User: A phenylalanine at the very end of the target's chain lies within the site this 94-residue minibinder covers. The target is the sulfurtransferase complex subunit TusD.

Target: MKVLVIVNHAPWGGTLGLTALRLSRAMAADGLQLAAVFFREEGVYQCQPGRTSDAGTPDLATAWGELARECGVPLLLCSSASQRRLPSPPANDFREAGLAEVFELMEGCDRVVSF

Starting binder: GPIFFGPIGIFSKKDDPSFLRFLFKAFKNISLEIIAEAEKENPNDEEKLKKLKELKEKAENYDEDEIESDKDFEKFYKEVVEQIDKFILENYLN

The two are predicted to dock like this:
Amino acid sequence: MKVLVIVNHAPWGGTLGLTALRLSRAMAADGLQLAAVFFREEGVYQCQPGRTSDAGTPDLATAWGELARECGVPLLLCSSASQRRLPSPPANDFREAGLAEVFELMEGCDRVVSF
Amino acid sequence: GPIFFGPIGIFSKKDDPSFLRFLFKAFKNISLEIIAEAEKENPNDEEKLKKLKELKEKAENYDEDEIESDKDFEKFYKEVVEQIDKFILENYLN
């Protein structure tokens, strides 16, 4: 089973970023194939270290990077959202992707889960 | 076809209740972890601890056998996951 995870929400103002991370780890641990995690809209802020919600939550950018390295999961930022919202291209485990690449990934997936 | 509930959407090419049951187990465990973390942050706030206990019981009382359709998962999500997220946002993250 091949799954695409989409993250639309910022790392602050709620629990959805952390929930998305934990679900992605559970999928990888269960042997599901994560095609990618795709960050769009305010979700592109997930790539920024130190942009985590209030005290007690882990640094999500770091945690996503650990997932990517441990499980071989691509971390994709929507190019237009990234260029509009972020001061510079990501210098970590995240990379920009256009709609054509993401559409092709979605066609290859059995499931898409959006946060 | 696509499934939308709260801020989470699920898009599926095939009907597969085993995937919905996997999601149920994952979200139930995640919700219980979030509650446990919140309990540790405010161990002496009786009002918050009482509400967390109520939400924990709701999550624990749901069974994966109740999840056979998208509608069953949507009901679980709205009654359990969404309520926990809302309470945590209002009381622990702001």
């Amino acid at each position: 089973m091949k799954v695409l995870v989409i993250v639309n929400h910022a790392p602050w103002g709620g629990t959805l970023g952390l929930t998305a991370l934990r679900l992605s780890r559970a999928m990888a641990a269960d042997g599901l194939q994560l095609a990618a995690v795709f960050f769009r809209e305010e979700g592109v802020y997930q790539c920024q270290p130190g942009r985590t919600s209030d005290a007690g939550t882990p640094d999500l950018a770091t945690a996503w990077g650990e997932l990517a390295r441990e499980c071989g999961v691509p971390l994709l930022l929507c190019s237009s959202a990234s260029q509009r919202r972020l001061p510079s291209p990501p210098a970590n485990d995240f990379r920009e992707a256009g709609l054509a690449e993401v559409f092709e990934l979605m066609e290859g997936c059995d499931r898409v889960v959006s946060f | 076809g696509p499934i939308f509930f709260g801020p989470i959407g699920i898009f599926s090419k095939k009907d597969d209740p085993s995937f919905l049951r996997f999601l149920f187990k994952a979200f139930k465990n995640i919700s219980l972890e979030i509650i446990a973390e919140a309990e540790k942050e405010n161990p002496n706030d009786e009002e918050k601890l009482k509400k967390l206990k109520e939400l924990k019981e709701k999550a624990e009382n749901y069974d994966e056998d109740e999840i056979e359709s998208d509608k069953d998962f949507e009901k679980f999500y709205k009654e359990v996951v969404e309520q926990i997220d809302k309470f945590i946002l209002e009381n622990y993250l702001n």

How do the two fit together?

Expert: Every structure and binding effect here is a prediction, not a measurement. The binder's short strand pairs with target Val112 and Ser114. Its first helix lays Phe19, Phe22 and Phe27 across a hydrophobic surface that includes the target's terminal Phe115, while its third helix reaches target Gly14 and Thr15. Each candidate is compared with the baseline, the best design so far.

User: Binder Leu23, in the first helix, rests against the target's own Leu23. Would you keep L23V or drop it?

Expert: Either way; predicted binding doesn't shift, so the baseline stays. The shorter valine only grazes the target leucine, suggesting that close packing between the two is dispensable.

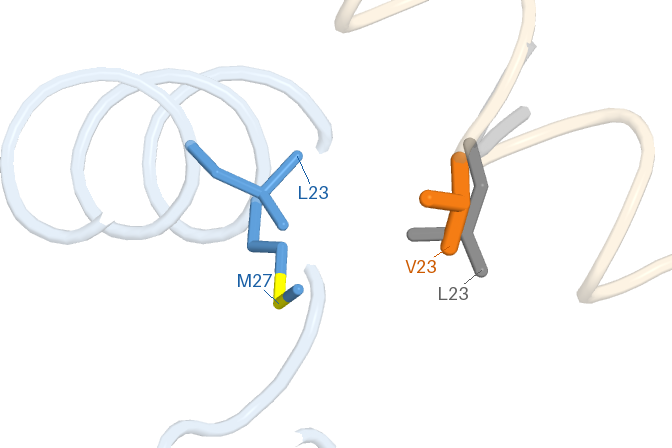
L23V beside target Leu23 and Met27, with the old side chain gray, the new one orange and target residues blue. Each close-up shows one of several predicted models, with close polar atoms joined by dashes; the discussion ignores those that don't recur across predictions.

User: Binder Leu89, in the third helix, brushes target Gly13 and Gly14. How would a candidate carrying L89I fare?

Expert: Likely better than the baseline, and the change is carried forward. Isoleucine settles against target Gly14. Glycine leaves its backbone exposed, and a side chain that branches earlier may fit that surface more closely.

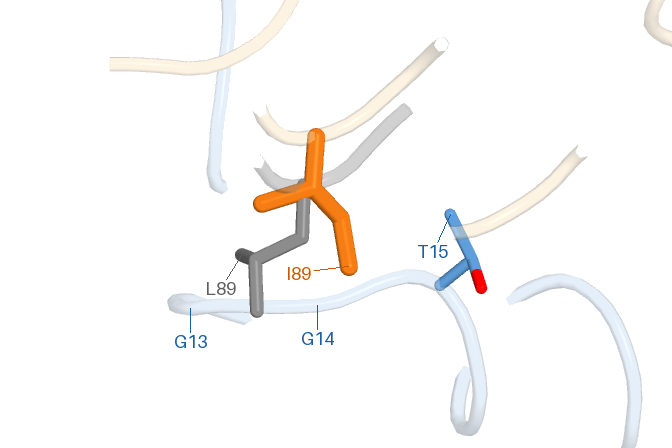
L89I with target Gly13, Gly14 and Thr15.

User: Binder Phe19, in the first helix, lies against target Met1, Met27, Arg111 and Val113. Does F19Y impair binding?

Expert: Yes, predicted binding is severely impaired. No reliable bound arrangement emerges, so the new contacts are unknown. The added hydroxyl may be costly to bury in such nonpolar surroundings.

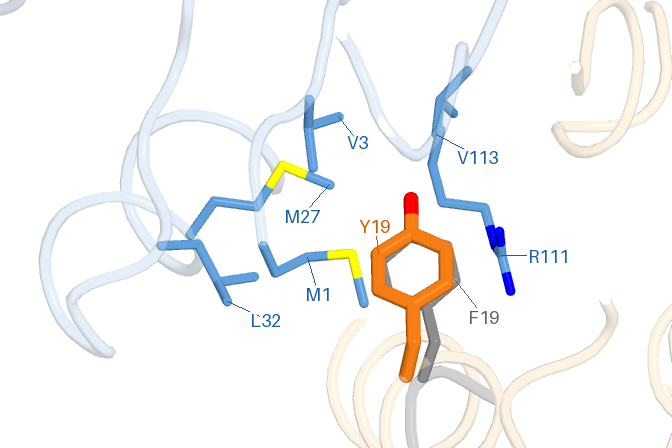
F19Y among target Met1, Val3, Met27, Leu32, Arg111 and Val113.

User: The binder's terminal Asn94 hydrogen-bonds through its backbone to target Asp54. Is N94H one to keep or drop?

Expert: Either way; modelled binding is about the same, and asparagine stays. Histidine makes only glancing contact with target Asp54, so the original bond probably contributes little.

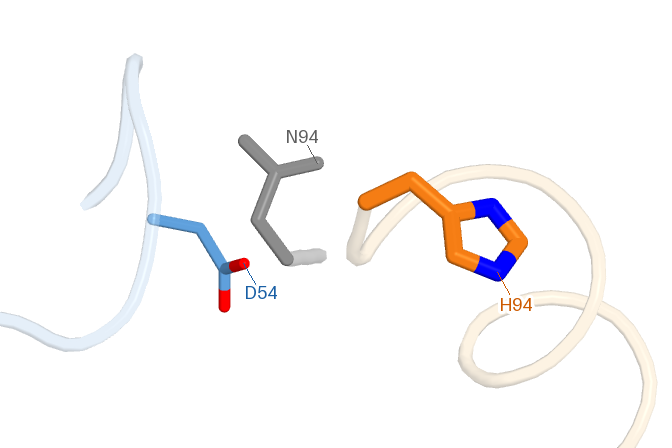
N94H next to target Asp54.

User: In the current baseline, binder Asp85 on the third helix just reaches target Thr15. Were the binder to carry D85K, how would it fare?

Expert: Likely far worse, with no dependable model of the complex. Aspartate hydrogen-bonds to that threonine in the starting design. Lysine is longer, oppositely charged and unable to accept such a bond, any of which might matter.

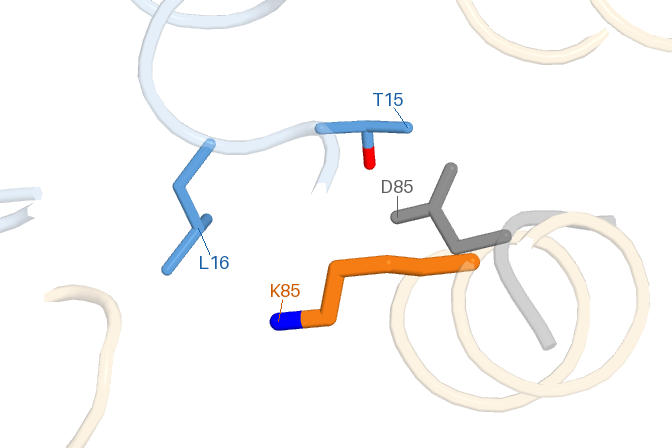
D85K with target Thr15 and Leu16.

User: Binder Ile34, in the first helix, lightly touches target Arg22. Does I34H impair binding?

Expert: No, it improves predicted binding and joins the baseline. Histidine sits against target Thr15, and elsewhere binder Lys13 gains contact with target Asp110. A polar ring plausibly suits the threonine's surroundings better than a purely hydrocarbon side chain.

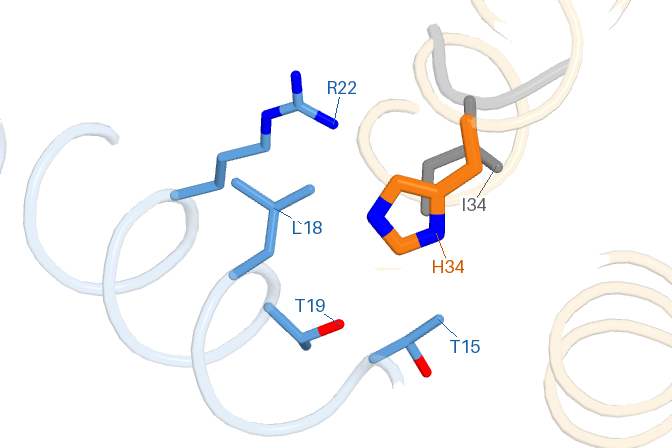
I34H near target Thr15, Leu18, Thr19 and Arg22.

User: At the binder's tail, Asn94 now skims target Ser53. Would you keep N94Q?

Expert: It makes no real difference to computed binding, so the baseline stands. Glutamine finds no lasting partner. Like the histidine result, this suggests a tolerant chain end.

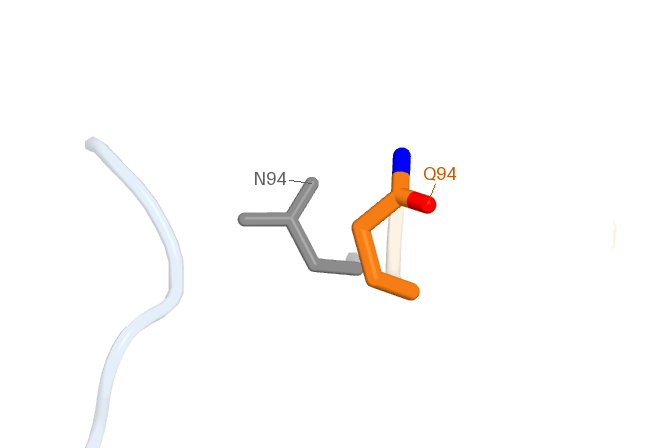
N94Q, with no target residue close enough to draw.

User: Binder Glu37, in the first helix, forms a salt bridge with target Arg22. How would E37K compare with the baseline?

Expert: Likely worse. Lysine hydrogen-bonds to the backbone of target Ala55 and touches Gly56 beside it. These contacts apparently cannot repay losing the salt bridge and bringing a positive charge near the arginine.

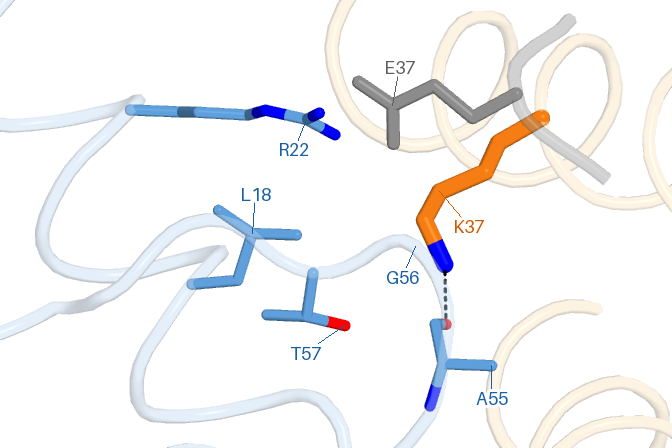
E37K with target Leu18, Arg22, Ala55, Gly56 and Thr57.

User: Gly9, in the binder's strand, pairs backbone to backbone with target Ser114. Does G9F impair binding?

Expert: No; predicted binding is left intact, and glycine stays. The pairing survives and the ring leans on target Ser114. Binder Ile10 also meets target Val113, and binder Glu41 meets target Ala55, but the added contacts bring no clear benefit.

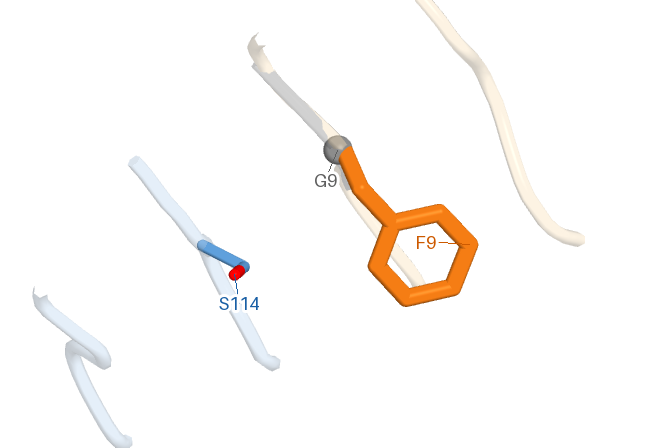
G9F beside target Ser114.

User: Binder Tyr77, in the third helix, has no consistent contact with the target. Keep Y77F or drop it?

Expert: Keep it; predicted binding improves greatly, making this the baseline. Phenylalanine packs against target Phe115. Binder Phe19 gains target Val3 and Leu32, and binder Leu23 gains target Val113, although binder Pro7 and Ile8 leave target Leu16 and binder Gly9 loses a bond to Ser114 while keeping its strand pairing. Removing the hydroxyl may let the hydrophobic surfaces seat more snugly.

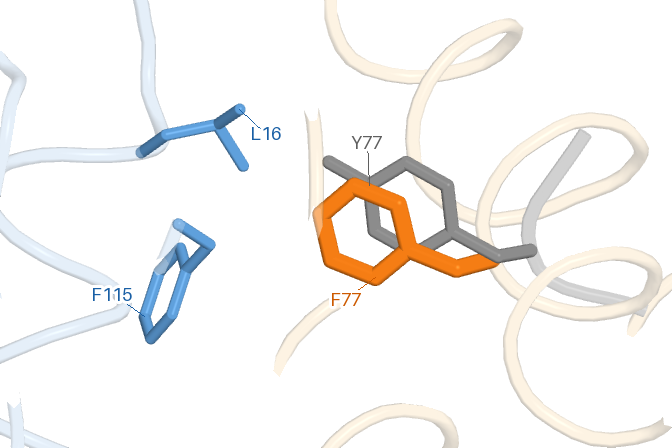
Y77F near target Leu16 and Phe115, with the old binder laid onto the new pose.

User: Binder Phe19 now nestles among target Met1, Val3, Met27, Leu32, Arg111 and Val113. How would the binder fare with F19W?

Expert: Likely worse than the baseline. Tryptophan retains those neighbors except Met1. Contacts with target Leu16 return, but binder Phe77 loses target Phe115, binder Leu23 loses target Val113, and binder Asp85 loses its bond to the backbone of target Thr15. Together with the tyrosine result, this suggests a pocket sized for phenylalanine.

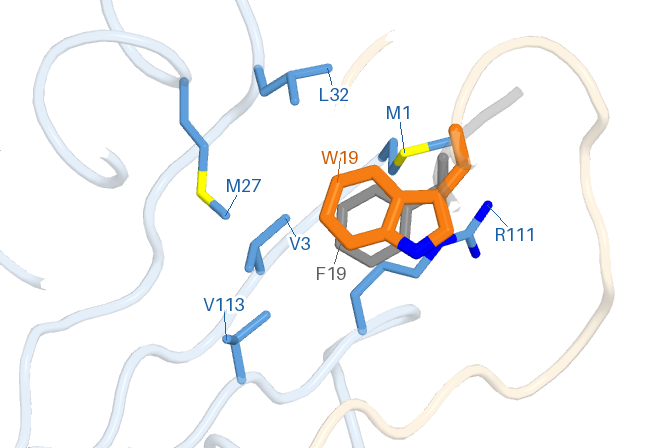
F19W among target Met1, Val3, Met27, Leu32, Arg111 and Val113.

User: Binder Ser18, in the first helix, makes no sustained target contact. Does S18A impair binding?

Expert: Yes, modelled binding is much worse. Alanine has no steady partner either, and binder Lys14 loses a backbone hydrogen bond to target Arg111. The contacts hardly explain so large an effect. Perhaps the serine hydroxyl stabilizes the helix next to binder Phe19.

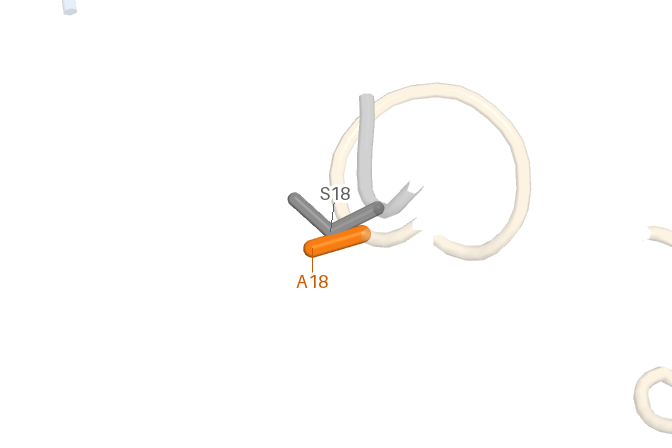
S18A, with no target residue within drawing range.

User: Binder Lys25, on the same helix, also lacks a regular target partner. Would you keep K25R or drop it?

Expert: Either way; expected binding holds level, and lysine stays. Arginine preserves the charge and likewise stays off the target, which probably accounts for the tolerance.

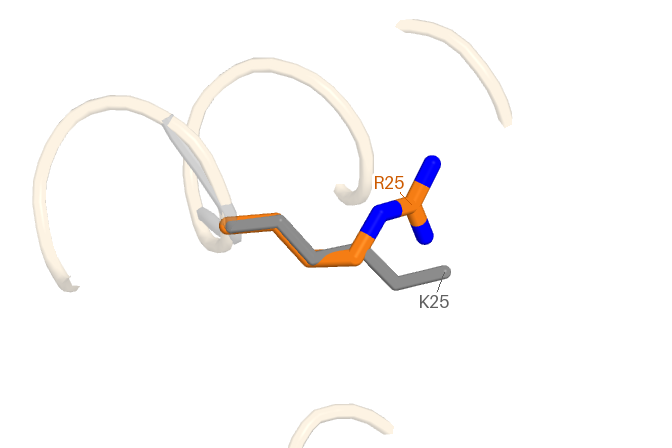
K25R, with no target residue near enough to show.

User: Binder Gly9 still pairs with the backbone of target Ser114. Were the strand to carry G9E, how would it fare?

Expert: Likely far worse. The pairing persists and contacts with target Leu16 and Leu23 return, but binder Phe19 loses target Val3, Leu32 and Val113. Since phenylalanine is tolerated at position 9 on an earlier baseline, charge is a likelier cause than bulk.

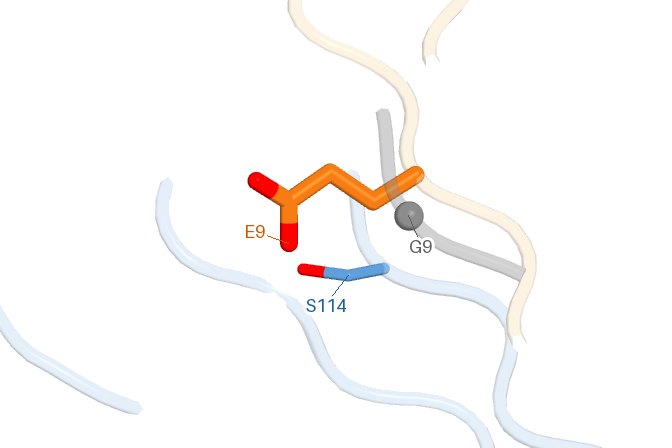
G9E beside target Ser114.

User: Binder Ile88, in the third helix, presses on target Thr15. Does I88V impair binding?

Expert: Yes, predicted binding suffers. Valine touches both target Gly14 and Thr15, and binder His34 gains a hydrogen bond to target Arg22, while binder Lys14 loses its bond to target Arg111. These contacts give no clear explanation, though the smaller side chain may fill the space less well.

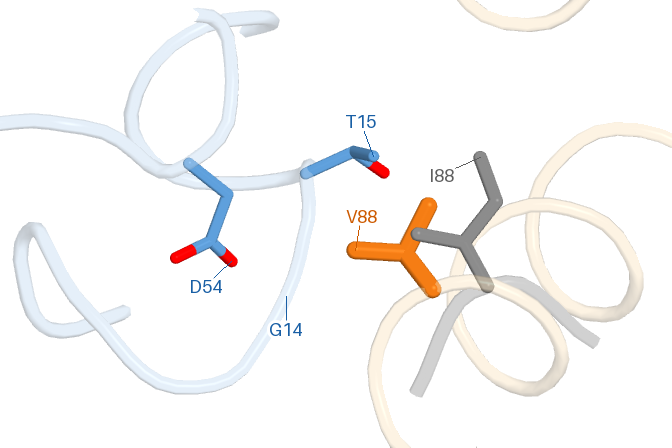
I88V with target Gly14, Thr15 and Asp54.

User: Binder Ile84, a helical turn earlier, has no stable target contact. Keep I84V or drop it?

Expert: Either way; computed binding hardly moves, so isoleucine stays. Valine also remains off the target. Binder Phe19 loses target Leu32, and binder Lys14 again loses target Arg111, so that bond alone is unlikely to explain the S18A and I88V results.

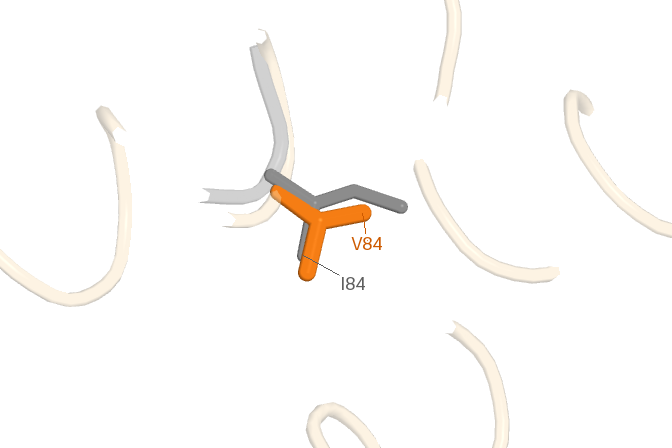
I84V, with no target residue close enough to appear.

User: Binder Phe4, in a loop, lies on target Val112 and Ser114. How would a candidate with F4Y fare?

Expert: Likely on par with the baseline, which stays. Tyrosine keeps target Ser114 but loses Val112, suggesting that this ring's exact placement is not critical.

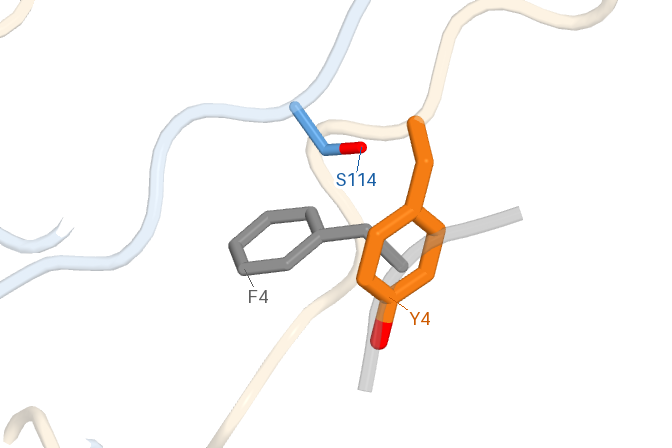
F4Y near target Ser114, with the old binder laid onto the new pose.

User: Binder Ile3, in the same loop, grazes target Met106. Does I3M impair binding?

Expert: No; predicted binding is preserved, without a gain to carry forward. Methionine makes no persistent contact, so the original light touch probably matters little.

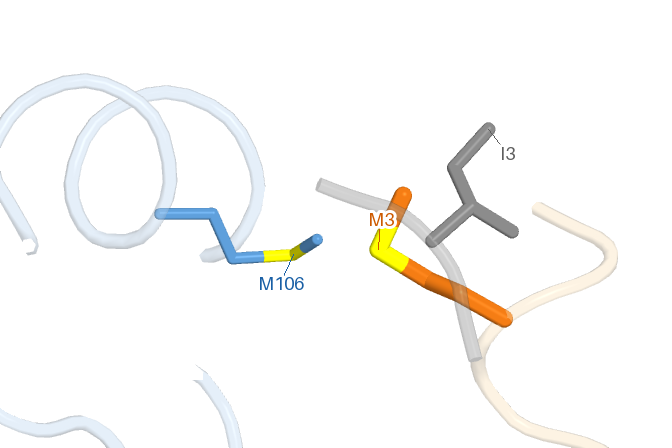
I3M near target Met106.

User: Which design comes out best overall?

Expert: The one carrying L89I/I34H/Y77F, which is predicted to bind far better than the start and has a confidently modelled interface.

Final binder: GPIFFGPIGIFSKKDDPSFLRFLFKAFKNISLEHIAEAEKENPNDEEKLKKLKELKEKAENYDEDEIESDKDFEKFFKEVVEQIDKFIIENYLN

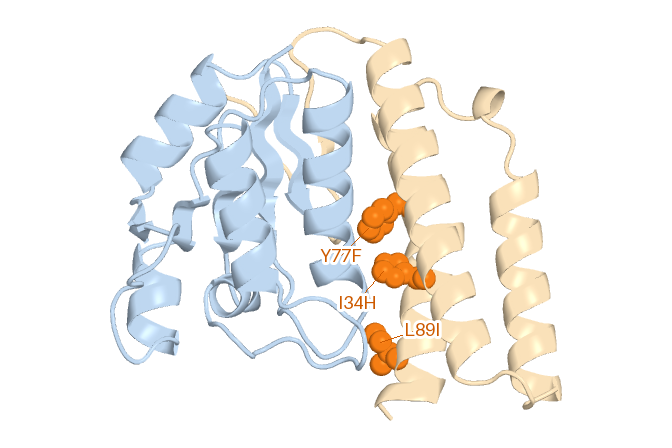
The whole final complex, with the target pale blue, the binder pale orange and side chains that differ from the start as orange spheres.

User: What does this target want from a binder?

Expert: The predictions favor a hydrophobic center built on phenylalanine. Binder Phe19 fills the pocket around target Met27 and Val113, and binder Phe77 meets target Phe115. Binder Phe22, Phe27 and Ile30 extend that surface, though no change tests them.

On one side, the models pair the backbone of binder positions 9 and 11 with target Ser114 and Val112, while binder Ser12 and Asp16 engage target Arg111. On the other, they favor binder Glu37 facing target Arg22, binder His34 and Asp85 as polar partners around target Thr15 and Thr19, and isoleucines at binder positions 88 and 89 against target Thr15 and Gly14.

The changes tried at binder positions 3, 4, 23, 25, 84 and 94 make little predicted difference. The predictions favor retaining binder Ser18 despite its lack of direct contact, and avoiding tyrosine at 19 or 77, tryptophan at 19, glutamate at 9, lysine at 37 or 85, and valine at 88.